# Fitting an antibody to a hydrogenase maturation factor

A lone phenylalanine sits among aliphatic and charged side chains on the strands of this binding site. The target is a hydrogenase maturation factor from Sulfolobaceae, and the binder is an antibody Fv. All structures and outcomes here are computed predictions, not laboratory measurements.

Target: MCLSFPARVVQVEDPIAFVDYGNNVIEPVLLNGFEDIKEGDYVVVSYGMIMEKISEEEFREMLKYEEELARVVQDV

Starting design: VH: EVQLVQSGAEVKKPGASVKVSCKASGYTSTYPSDHWVRQAPGQGLEWIGYIFPLNGGTTYRRKFQGRVTMTADTSTSTVYMELSSLRSEDTAVYYCARTDPGRGFFRSFKYWGQGTLVTVSS VL: DVQVTQSPSSLSASVGDRVTITCRSSQSLLSDFGALRLSWYLHKPGKAPQLLIYEASKRASGVPDRFSGSGSGTDFTLTISSLQPEDFATYYCQQDYNKIVTFGQGTKVEIK

Here is the predicted structure of the unmutated complex.
Amino acid sequence: MCLSFPARVVQVEDPIAFVDYGNNVIEPVLLNGFEDIKEGDYVVVSYGMIMEKISEEEFREMLKYEEELARVVQDV
Amino acid sequence: EVQLVQSGAEVKKPGASVKVSCKASGYTSTYPSDHWVRQAPGQGLEWIGYIFPLNGGTTYRRKFQGRVTMTADTSTSTVYMELSSLRSEDTAVYYCARTDPGRGFFRSFKYWGQGTLVTVSS
Amino acid sequence: DVQVTQSPSSLSASVGDRVTITCRSSQSLLSDFGALRLSWYLHKPGKAPQLLIYEASKRASGVPDRFSGSGSGTDFTLTISSLQPEDFATYYCQQDYNKIVTFGQGTKVEIK
């Protein structure tokens, strides 16, 4: 099972998008055949490529889950 | 540290073309874009357009569309701007500038070339 | 294209003065991803422009603390808290709300 990371699109320059994972980490990822990705879109990234577009609500829920997971790991 | 070194000054007649080069050296973020900005005597800064060297894609300010061509040679880390059908009002210092996406500089310019004076006179 | 207009076009000041320059945009510069798309540059004759402020308020690395930026929507301000001899220059604001970049007309800061 691969890990998927929610991200927000900051800039698009085919064939890549620059995404922000919500922690001020900005990385290039492949558009992966998506032709309708634009700045401000919310996406899921796996293996350095966009896997799907998601809603802002889905993005925030995924970020919330990741923050909880990181807090648990830190407290061990 | 990124350094941008531009080609030397040019003197041209109206109707000619000029091609200015900009060679990058040093460490850069993955997939920067390269922009061109000019300043005519007594005038402010004027953005011309940019190239994304990874795919060769360009975006030009409407005023320059049809007269400007930007190209990139990734093997030499060099970008070029060619301006055709030159007029006296094209006399300016031409700067290349580079983005740094990994540091959040997508369309703001941390790195600048030294400038190239292009003089168009009859 | 989005236009930005600076005020004043020039000003005279002494070393140690607080200097304020404004930039007004023809439309909001708040991007779809929540960033203010406004930058400030310093430019001296014979030298390349120098980035001072990006995203309206973030100071570029190596830029002294006396430079600060603020603003929202359409109205932005560059402040120099205590002007130094090396700060006499022309200042430009620049928007990058979309792929088309535009600069303000410039503000020349001169020695009084």
């Amino acid at each position: 099972m691969c890990l998927s990371f929610p991200a927000r699109v900051v800039q698009v320059e085919d064939p890549i998008a620059f995404v922000d994972y919500g922690n001020n980490v900005i990385e290039p990822v492949l558009l992966n055949g998506f032709e309708d990705i634009k700045e401000g879109d919310y996406v899921v990234v796996s293996y350095g490529m966009i896997m799907e577009k998601i809603s802002e609500e889905e993005f925030r829920e995924m970020l919330k889950y990741e923050e909880e997971l990181a807090r648990v790991v830190q407290d061990v | 540290e990124v350094q941008l070194v531009q080609s030397g000054a040019e003197v041209k007649k109206p109707g000619a073309s000029v091609k200015v080069s900009c060679k990058a050296s040093g460490y850069t973020s993955t997939y920067p874009s390269d922009h061109w900005v000019r300043q005519a005597p007594g005038q402010g800064l004027e953005w011309i357009g940019y190239i994304f060297p990874l795919n060769g894609g360009t975006t030009y300010r409407r005023k320059f569309q049809g007269r400007v061509t930007m190209t990139a040679d990734t093997s030499t880390s060099t970008v070029y701007m060619e301006l055709s059908s030159l007029r006296s009002e094209d006399t300016a210092v031409y700067y290349c500038a580079r983005t740094d996406p990994g540091r959040g500089f997508f369309r703001s310019f941390k790195y600048w070339g030294q400038g190239t004076l292009v003089t168009v006179s009859s | 294209d989005v236009q930005v207009t600076q005020s004043p076009s020039s000003l005279s000041a002494s070393v140690g003065d607080r200097v304020t320059i404004t930039c007004r945009s023809s439309q909001s510069l708040l991007s779809d991803f929540g960033a203010l798309r406004l930058s400030w540059y310093l430019h001296k004759p014979g030298k390349a422009p120098q980035l001072l402020i990006y995203e309206a308020s973030k100071r570029a690395s190596g830029v002294p603390d006396r430079f600060s930026g603020s603003g929202s929507g359409t109205d932005f301000t560059l402040t120099i808290s205590s002007l130094q001899p090396e700060d006499f220059a022309t200042y430009y604001c620049q928007q990058d709300y979309n792929k088309i970049v535009t600069f303000g007309q410039g503000t020349k800061v001169e020695i009084k």

Binder residues are marked HC (heavy chain) or LC (light chain), and unmarked residues belong to the target. Numbering runs sequentially along each chain, not by an antibody scheme.

At the start, HC Y31, HC P101 and HC F106 surround the target's F18. HC Y50 and HC F52 meet E13, HC R107 pairs with E39, and CDR-L1 lies against R8. Each round makes substitutions in the incumbent, the best design so far.

## Round 1

Q: What does HC N55Q + HC F106W + LC F33M + LC G34E do?

A: Predicted binding is weaker, so the starting design stays. In it, HC N55 hydrogen-bonds to the D14 backbone, HC F106 covers V10, Q11, F18 and I26, and LC F33 rests against R8, V10 and E39. Larger or more flexible replacements may fit poorly, but the variant cannot be placed reliably.

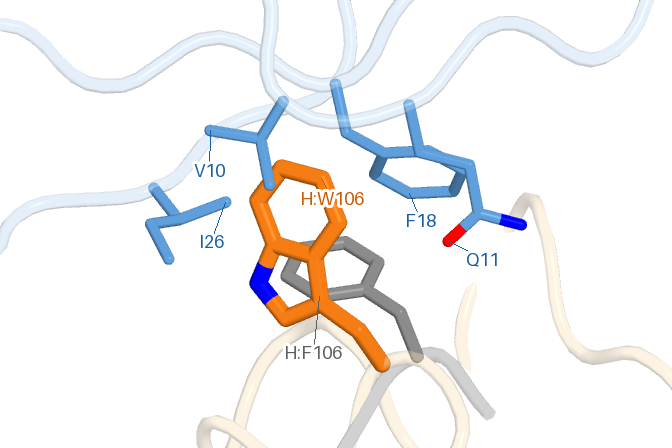
HC F106W overlaid on the earlier pose near V10, Q11, F18 and I26, with the old side chain gray, the new one orange and target residues blue. Throughout, dashed lines are the polar contacts of just the one model drawn; some don't hold up in repeat predictions, and the text doesn't count them.

## Round 2

Q: How does HC Y50P + HC F52Y + HC R107L + LC F33V fare?

A: It is predicted to bind far worse and is dropped. Proline cannot supply HC Y50's hydrogen bond to E13, nor leucine HC R107's salt bridge to E39. With no dependable pose, these losses are only plausible causes.

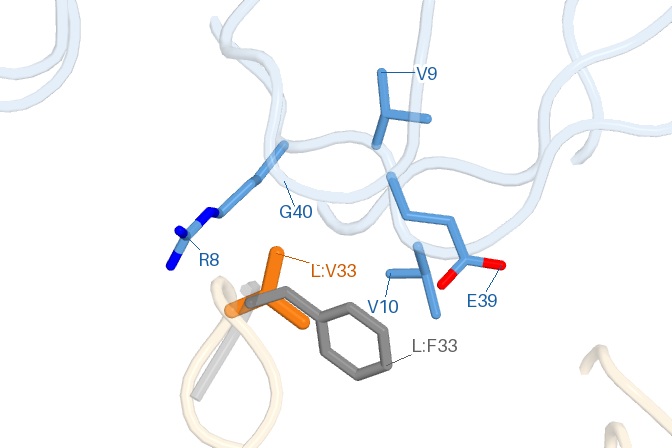
LC F33V on the earlier pose, beside R8, V10 and E39.

## Round 3

Q: What follows from HC R107E + LC D32S?

A: Predicted binding is stronger, and this becomes the incumbent. In CDR-H3, HC E107 trades the E39 salt bridge for a hydrogen bond to Q11. LC S32 keeps the backbone hydrogen bond to R8 and adds a bond to the E39 backbone. Elsewhere, LC K99 now touches Q11 and hydrogen-bonds to the V12 backbone. Removing an acid near E39 may ease repulsion, though neither substitution is tested alone.

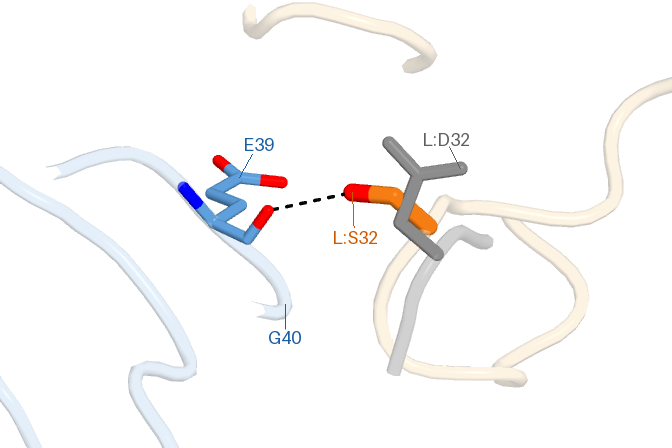
LC D32S beside E39 and G40.

## Round 4

Q: What comes of HC G102Y + HC G104M + HC F106Y + LC S32R?

A: The set is computed to be strongly unfavorable and is discarded. Both CDR-H3 glycines only graze I26, while LC S32 bonds to R8 and E39. Bulky replacements could crowd the interface or reshape the loops, but their contacts remain uncertain.

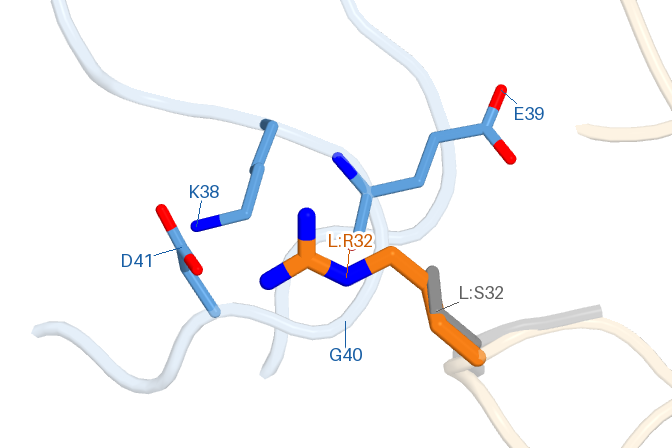
LC S32R on the earlier pose, near K38, E39, G40 and D41.

## Round 5

Q: What is the effect of HC G102A + HC E107F + LC S32G?

A: Predicted binding is much weaker, and the incumbent holds. Phenylalanine lacks a polar group to replace HC E107's bond to Q11, and glycine removes the LC S32 hydroxyl near E39. No trustworthy pose shows which change matters.

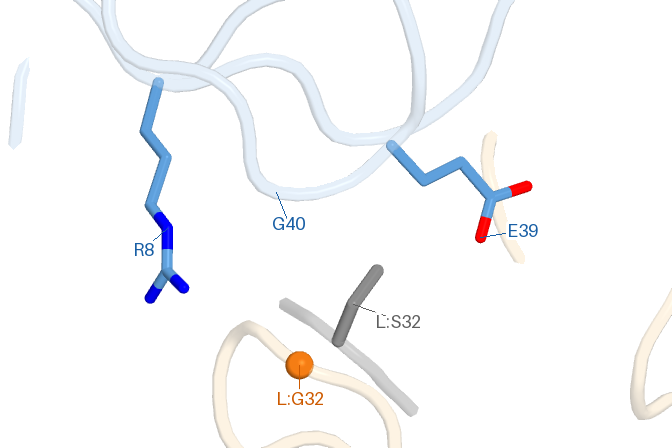
LC S32G on the earlier pose, with R8, E39 and G40.

## Round 6

Q: How does HC Y50A + HC G102H + HC E107S compare?

A: This variant is predicted to bind far worse and is set aside. Alanine removes the ring and hydroxyl that meet E13, serine may fall short of Q11, and histidine adds bulk near I26. The new arrangement is unresolved.

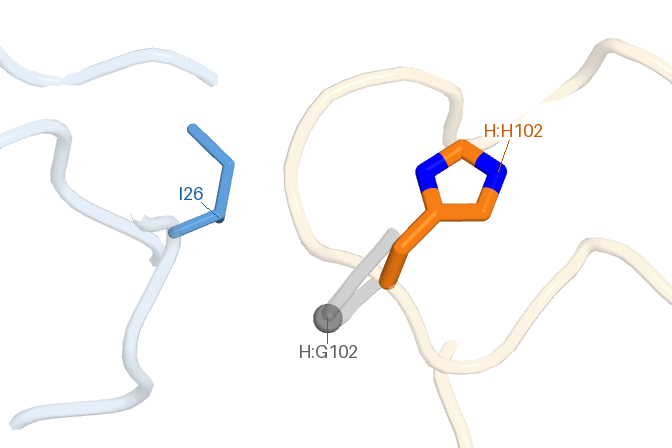
HC G102H on the earlier pose, next to I26.

## Round 7

Q: What happens with HC P101L + HC F106W + LC F33I?

A: Predicted binding is far weaker, leaving the incumbent in place. HC P101 and HC F106 both lean on F18, and LC F33 on R8 and V10. All three positions stay hydrophobic, which suggests that shape matters too, although the variant's placement is uncertain.

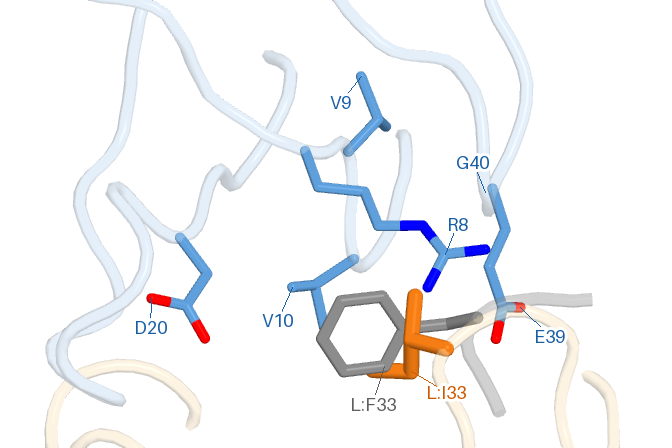
LC F33I among R8, V10, D20 and E39.

## Round 8

Q: What does HC S29F + HC P101R do?

A: The pair is computed to be highly unfavorable and is not kept. HC S29, in CDR-H1, has no lasting target contact, while HC P101 touches F18. Either replacement might disturb its loop, but without a reliable pose the contacts do not explain the result.

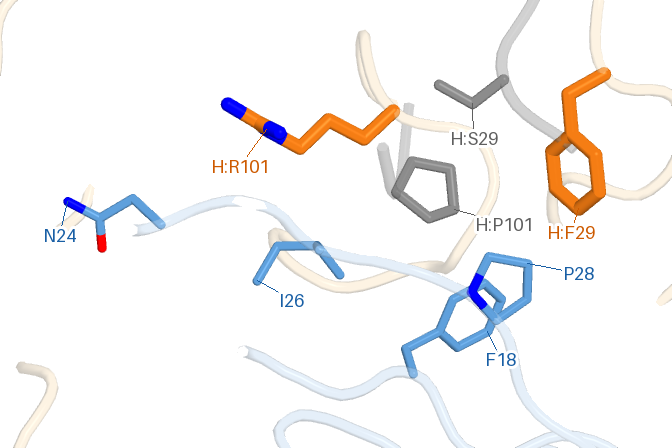
HC S29F + HC P101R on the earlier pose, with F18, N24, I26 and P28.

## Round 9

Q: How does HC S33F + HC N55G + HC G102R + LC K99H fare?

A: It is predicted to bind much worse and is dropped. In CDR-L3, LC K99 contacts Q11, bonds to the V12 backbone and forms a salt bridge with E13. A shorter, mostly neutral histidine probably cannot do all this, and HC N55's bond to D14 is also at risk. The new contacts are unknown.

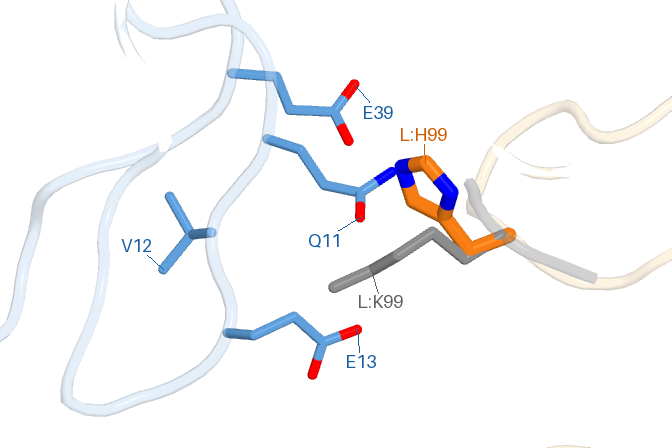
LC K99H on the earlier pose, near Q11, V12 and E13.

## Round 10

Q: What comes of HC S33D + HC F52N + LC F33Y?

A: Far weaker predicted binding leaves the incumbent standing. HC S33D puts an acid near E13, while HC F52N removes a ring lying against it. Repulsion and lost packing are plausible, but no pose is dependable, and the part played by LC F33Y cannot be separated.

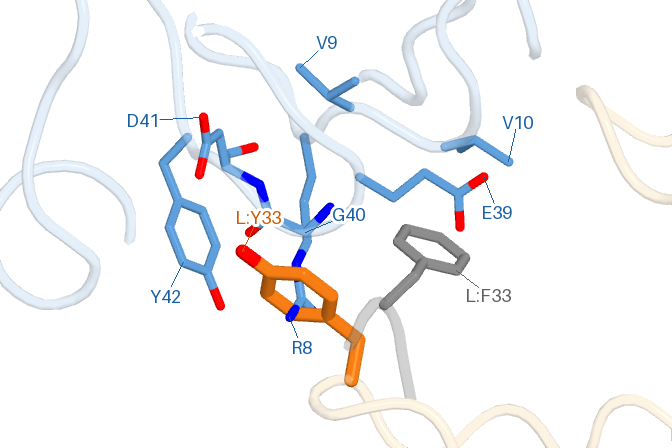
LC F33Y on the earlier pose, beside R8, V10 and E39.

## Round 11

Q: What follows from HC F52S + HC F106M + LC S32N + LC F33E?

A: The combination is computed to be very unfavorable and is discarded. It strips away the rings that meet E13, F18 and V10, and brings an acid near E39. Lost packing is a reasonable inference, though the variant has no settled placement.

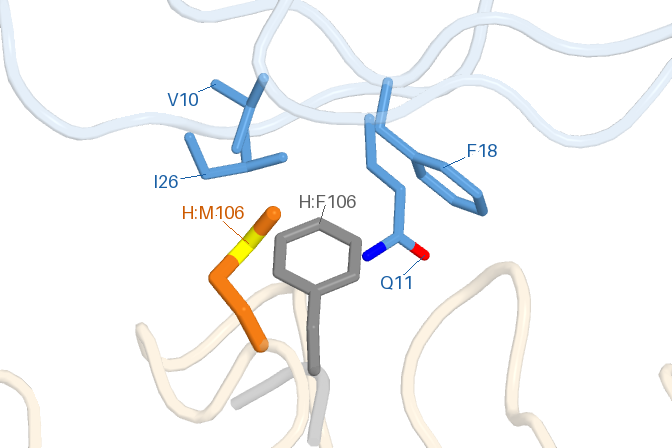
HC F106M on the earlier pose, with V10, Q11, F18 and I26.

## Round 12

Q: What happens with HC P32D + HC G57R + HC P101R?

A: The design is predicted to bind better and takes over as incumbent. HC R101 keeps proline's contact with F18, hydrogen-bonds to Q11, and lies against E13 in a salt bridge. Arginine's long stem and charged tip appear to suit this mixed patch. LC S31 gains a hydrogen bond to E39, while LC S32 swaps its bond to that residue's backbone for packing.

Neither HC D32 nor HC R57 touches the target consistently. Yet HC P101R also appears in the losing pair of round 8, so its companions evidently matter.

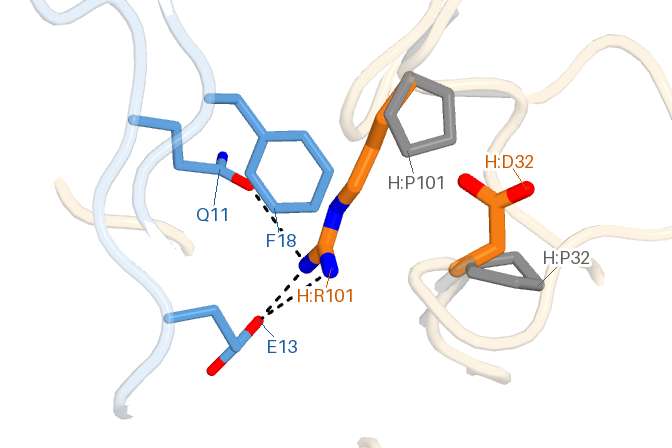
HC P32D + HC P101R with Q11, E13 and F18.

## Round 13

Q: How does HC L54F + HC T99E + LC F33Y compare?

A: Predicted binding is much weaker, so nothing carries forward. HC L54, in CDR-H2, rests on P15 and I16, and LC F33 on R8, V10, D20 and E39. HC T99 makes no regular contact, but a charge there could unsettle CDR-H3. The pose is too uncertain to tell.

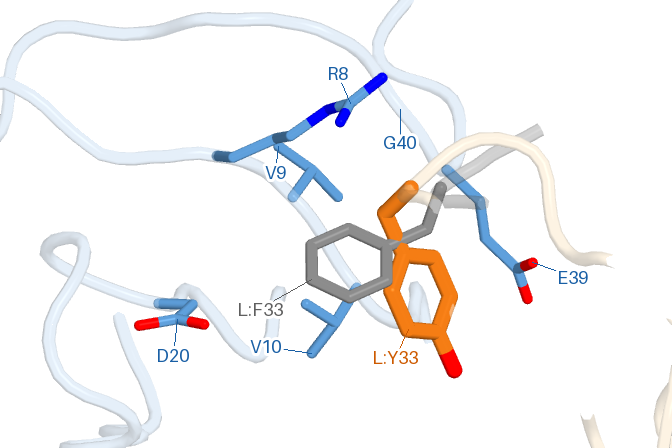
LC F33Y near R8, V10, D20 and E39.

## Round 14

Q: What is the effect of HC Y31F + HC R101F + LC S31D + LC F33Y?

A: The variant is predicted to bind far worse, and the incumbent remains. Phenylalanine cannot reproduce HC R101's polar bonds to Q11 and E13, and LC S31D turns a hydrogen-bond partner of E39 into a like charge. Both are possible causes, with no reliable pose to check them.

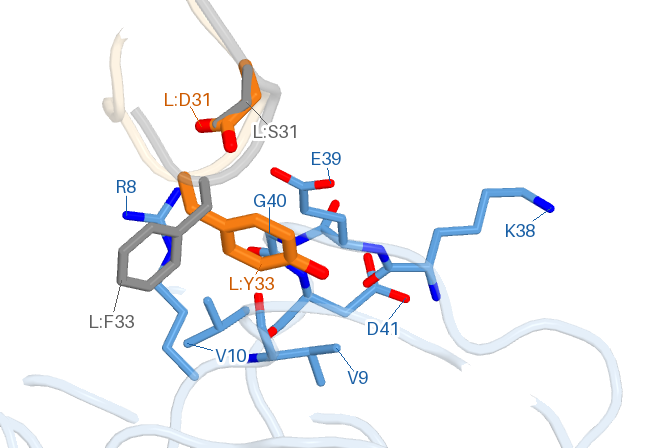
LC S31D + LC F33Y on the earlier pose, near R8, V10, K38 and E39.

## Round 15

Q: What comes of HC L54F + HC K110G + LC F33Y + LC D96G?

A: The set is computed to be favorable and becomes the incumbent. LC Y33 keeps the phenylalanine's contacts and adds a hydrogen bond to D20, a natural partner for a hydroxyl. HC F54 touches P15 but loses leucine's contact with I16. LC R37 gains a hydrogen bond to the V10 backbone and a salt bridge with E39.

Round 13 makes the same two aromatic substitutions in the same incumbent, so the difference lies in omitting HC T99E, adding the glycines, or both. Neither glycine position holds a target contact before or after, so any effect is probably indirect.

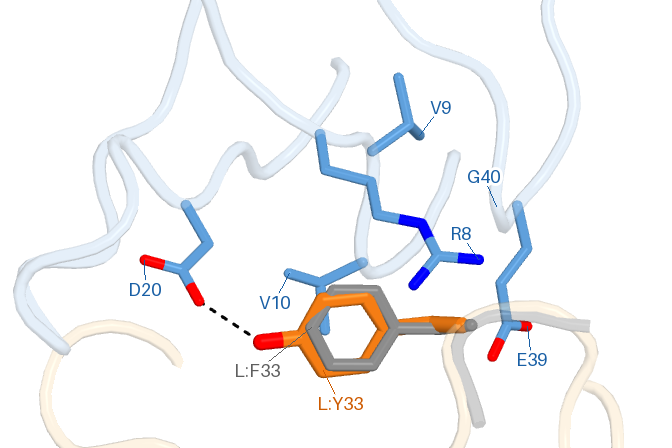
LC F33Y with R8, V10, D20 and E39.

## Round 16

Q: What does HC Y31F + HC S33R + LC K99E do?

A: Predicted binding is far weaker, and the variant is dropped. HC Y31 lies on I16, F18 and P28, HC S33 now hydrogen-bonds to E13, and LC K99 touches Q11 and E13 while bonding to the V12 backbone. Arginine may be too large, and glutamate may repel E13, though their placement is unresolved.

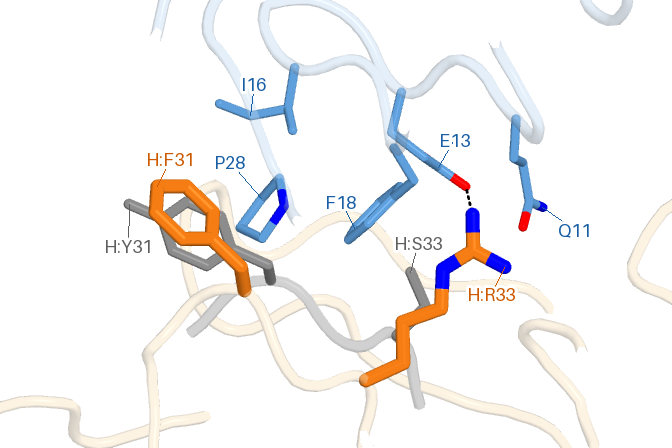
HC Y31F + HC S33R with Q11, E13, I16, F18 and P28.

## The resulting design

The best design comes from round 15 and retains the substitutions of rounds 3 and 12. It is predicted to bind far better than the start, with moderate confidence in the modelled interface.

Final design: VH: EVQLVQSGAEVKKPGASVKVSCKASGYTSTYDSDHWVRQAPGQGLEWIGYIFPFNGRTTYRRKFQGRVTMTADTSTSTVYMELSSLRSEDTAVYYCARTDRGRGFFESFGYWGQGTLVTVSS VL: DVQVTQSPSSLSASVGDRVTITCRSSQSLLSSYGALRLSWYLHKPGKAPQLLIYEASKRASGVPDRFSGSGSGTDFTLTISSLQPEDFATYYCQQGYNKIVTFGQGTKVEIK

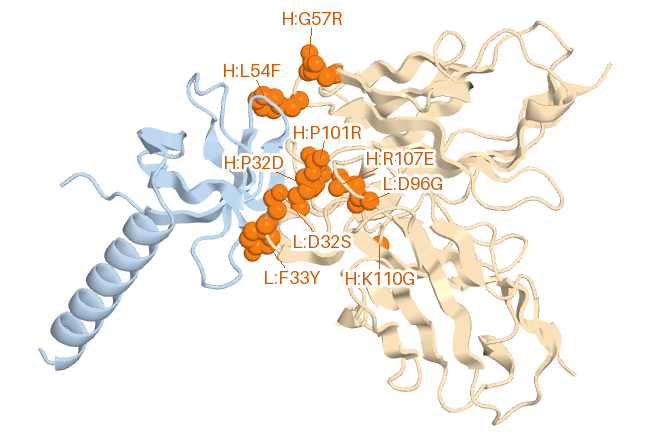
The whole final complex, with the target pale blue, the binder pale orange and side chains that differ from the start as orange spheres.

## What this target wants

The predictions favor aromatic cover for the hydrophobic surface: HC Y31 over I16, F18 and P28, and HC F106 over V10, F18 and I26.

From Q11 to D14, they favor hydrogen-bond partners and well-placed positive charge. HC R101 bridges Q11 and E13, HC S33 and HC Y50 bond to E13 beside the HC F52 ring, and HC E107 bonds to Q11. LC K99 and HC N55 engage the target's backbone.

Around R8, D20 and E39, they favor small polar residues at LC S31 and LC S32, a ring at LC Y33 that can bond to D20, and the positive charge of LC R37.

They disfavor sets that remove contacting rings, enlarge HC G102 or HC F106, or place new acids directly against E13 or E39. Because every substitution comes with others, these preferences depend on context: HC P101R, HC L54F and LC F33Y each appear in designs with both stronger and weaker predicted binding.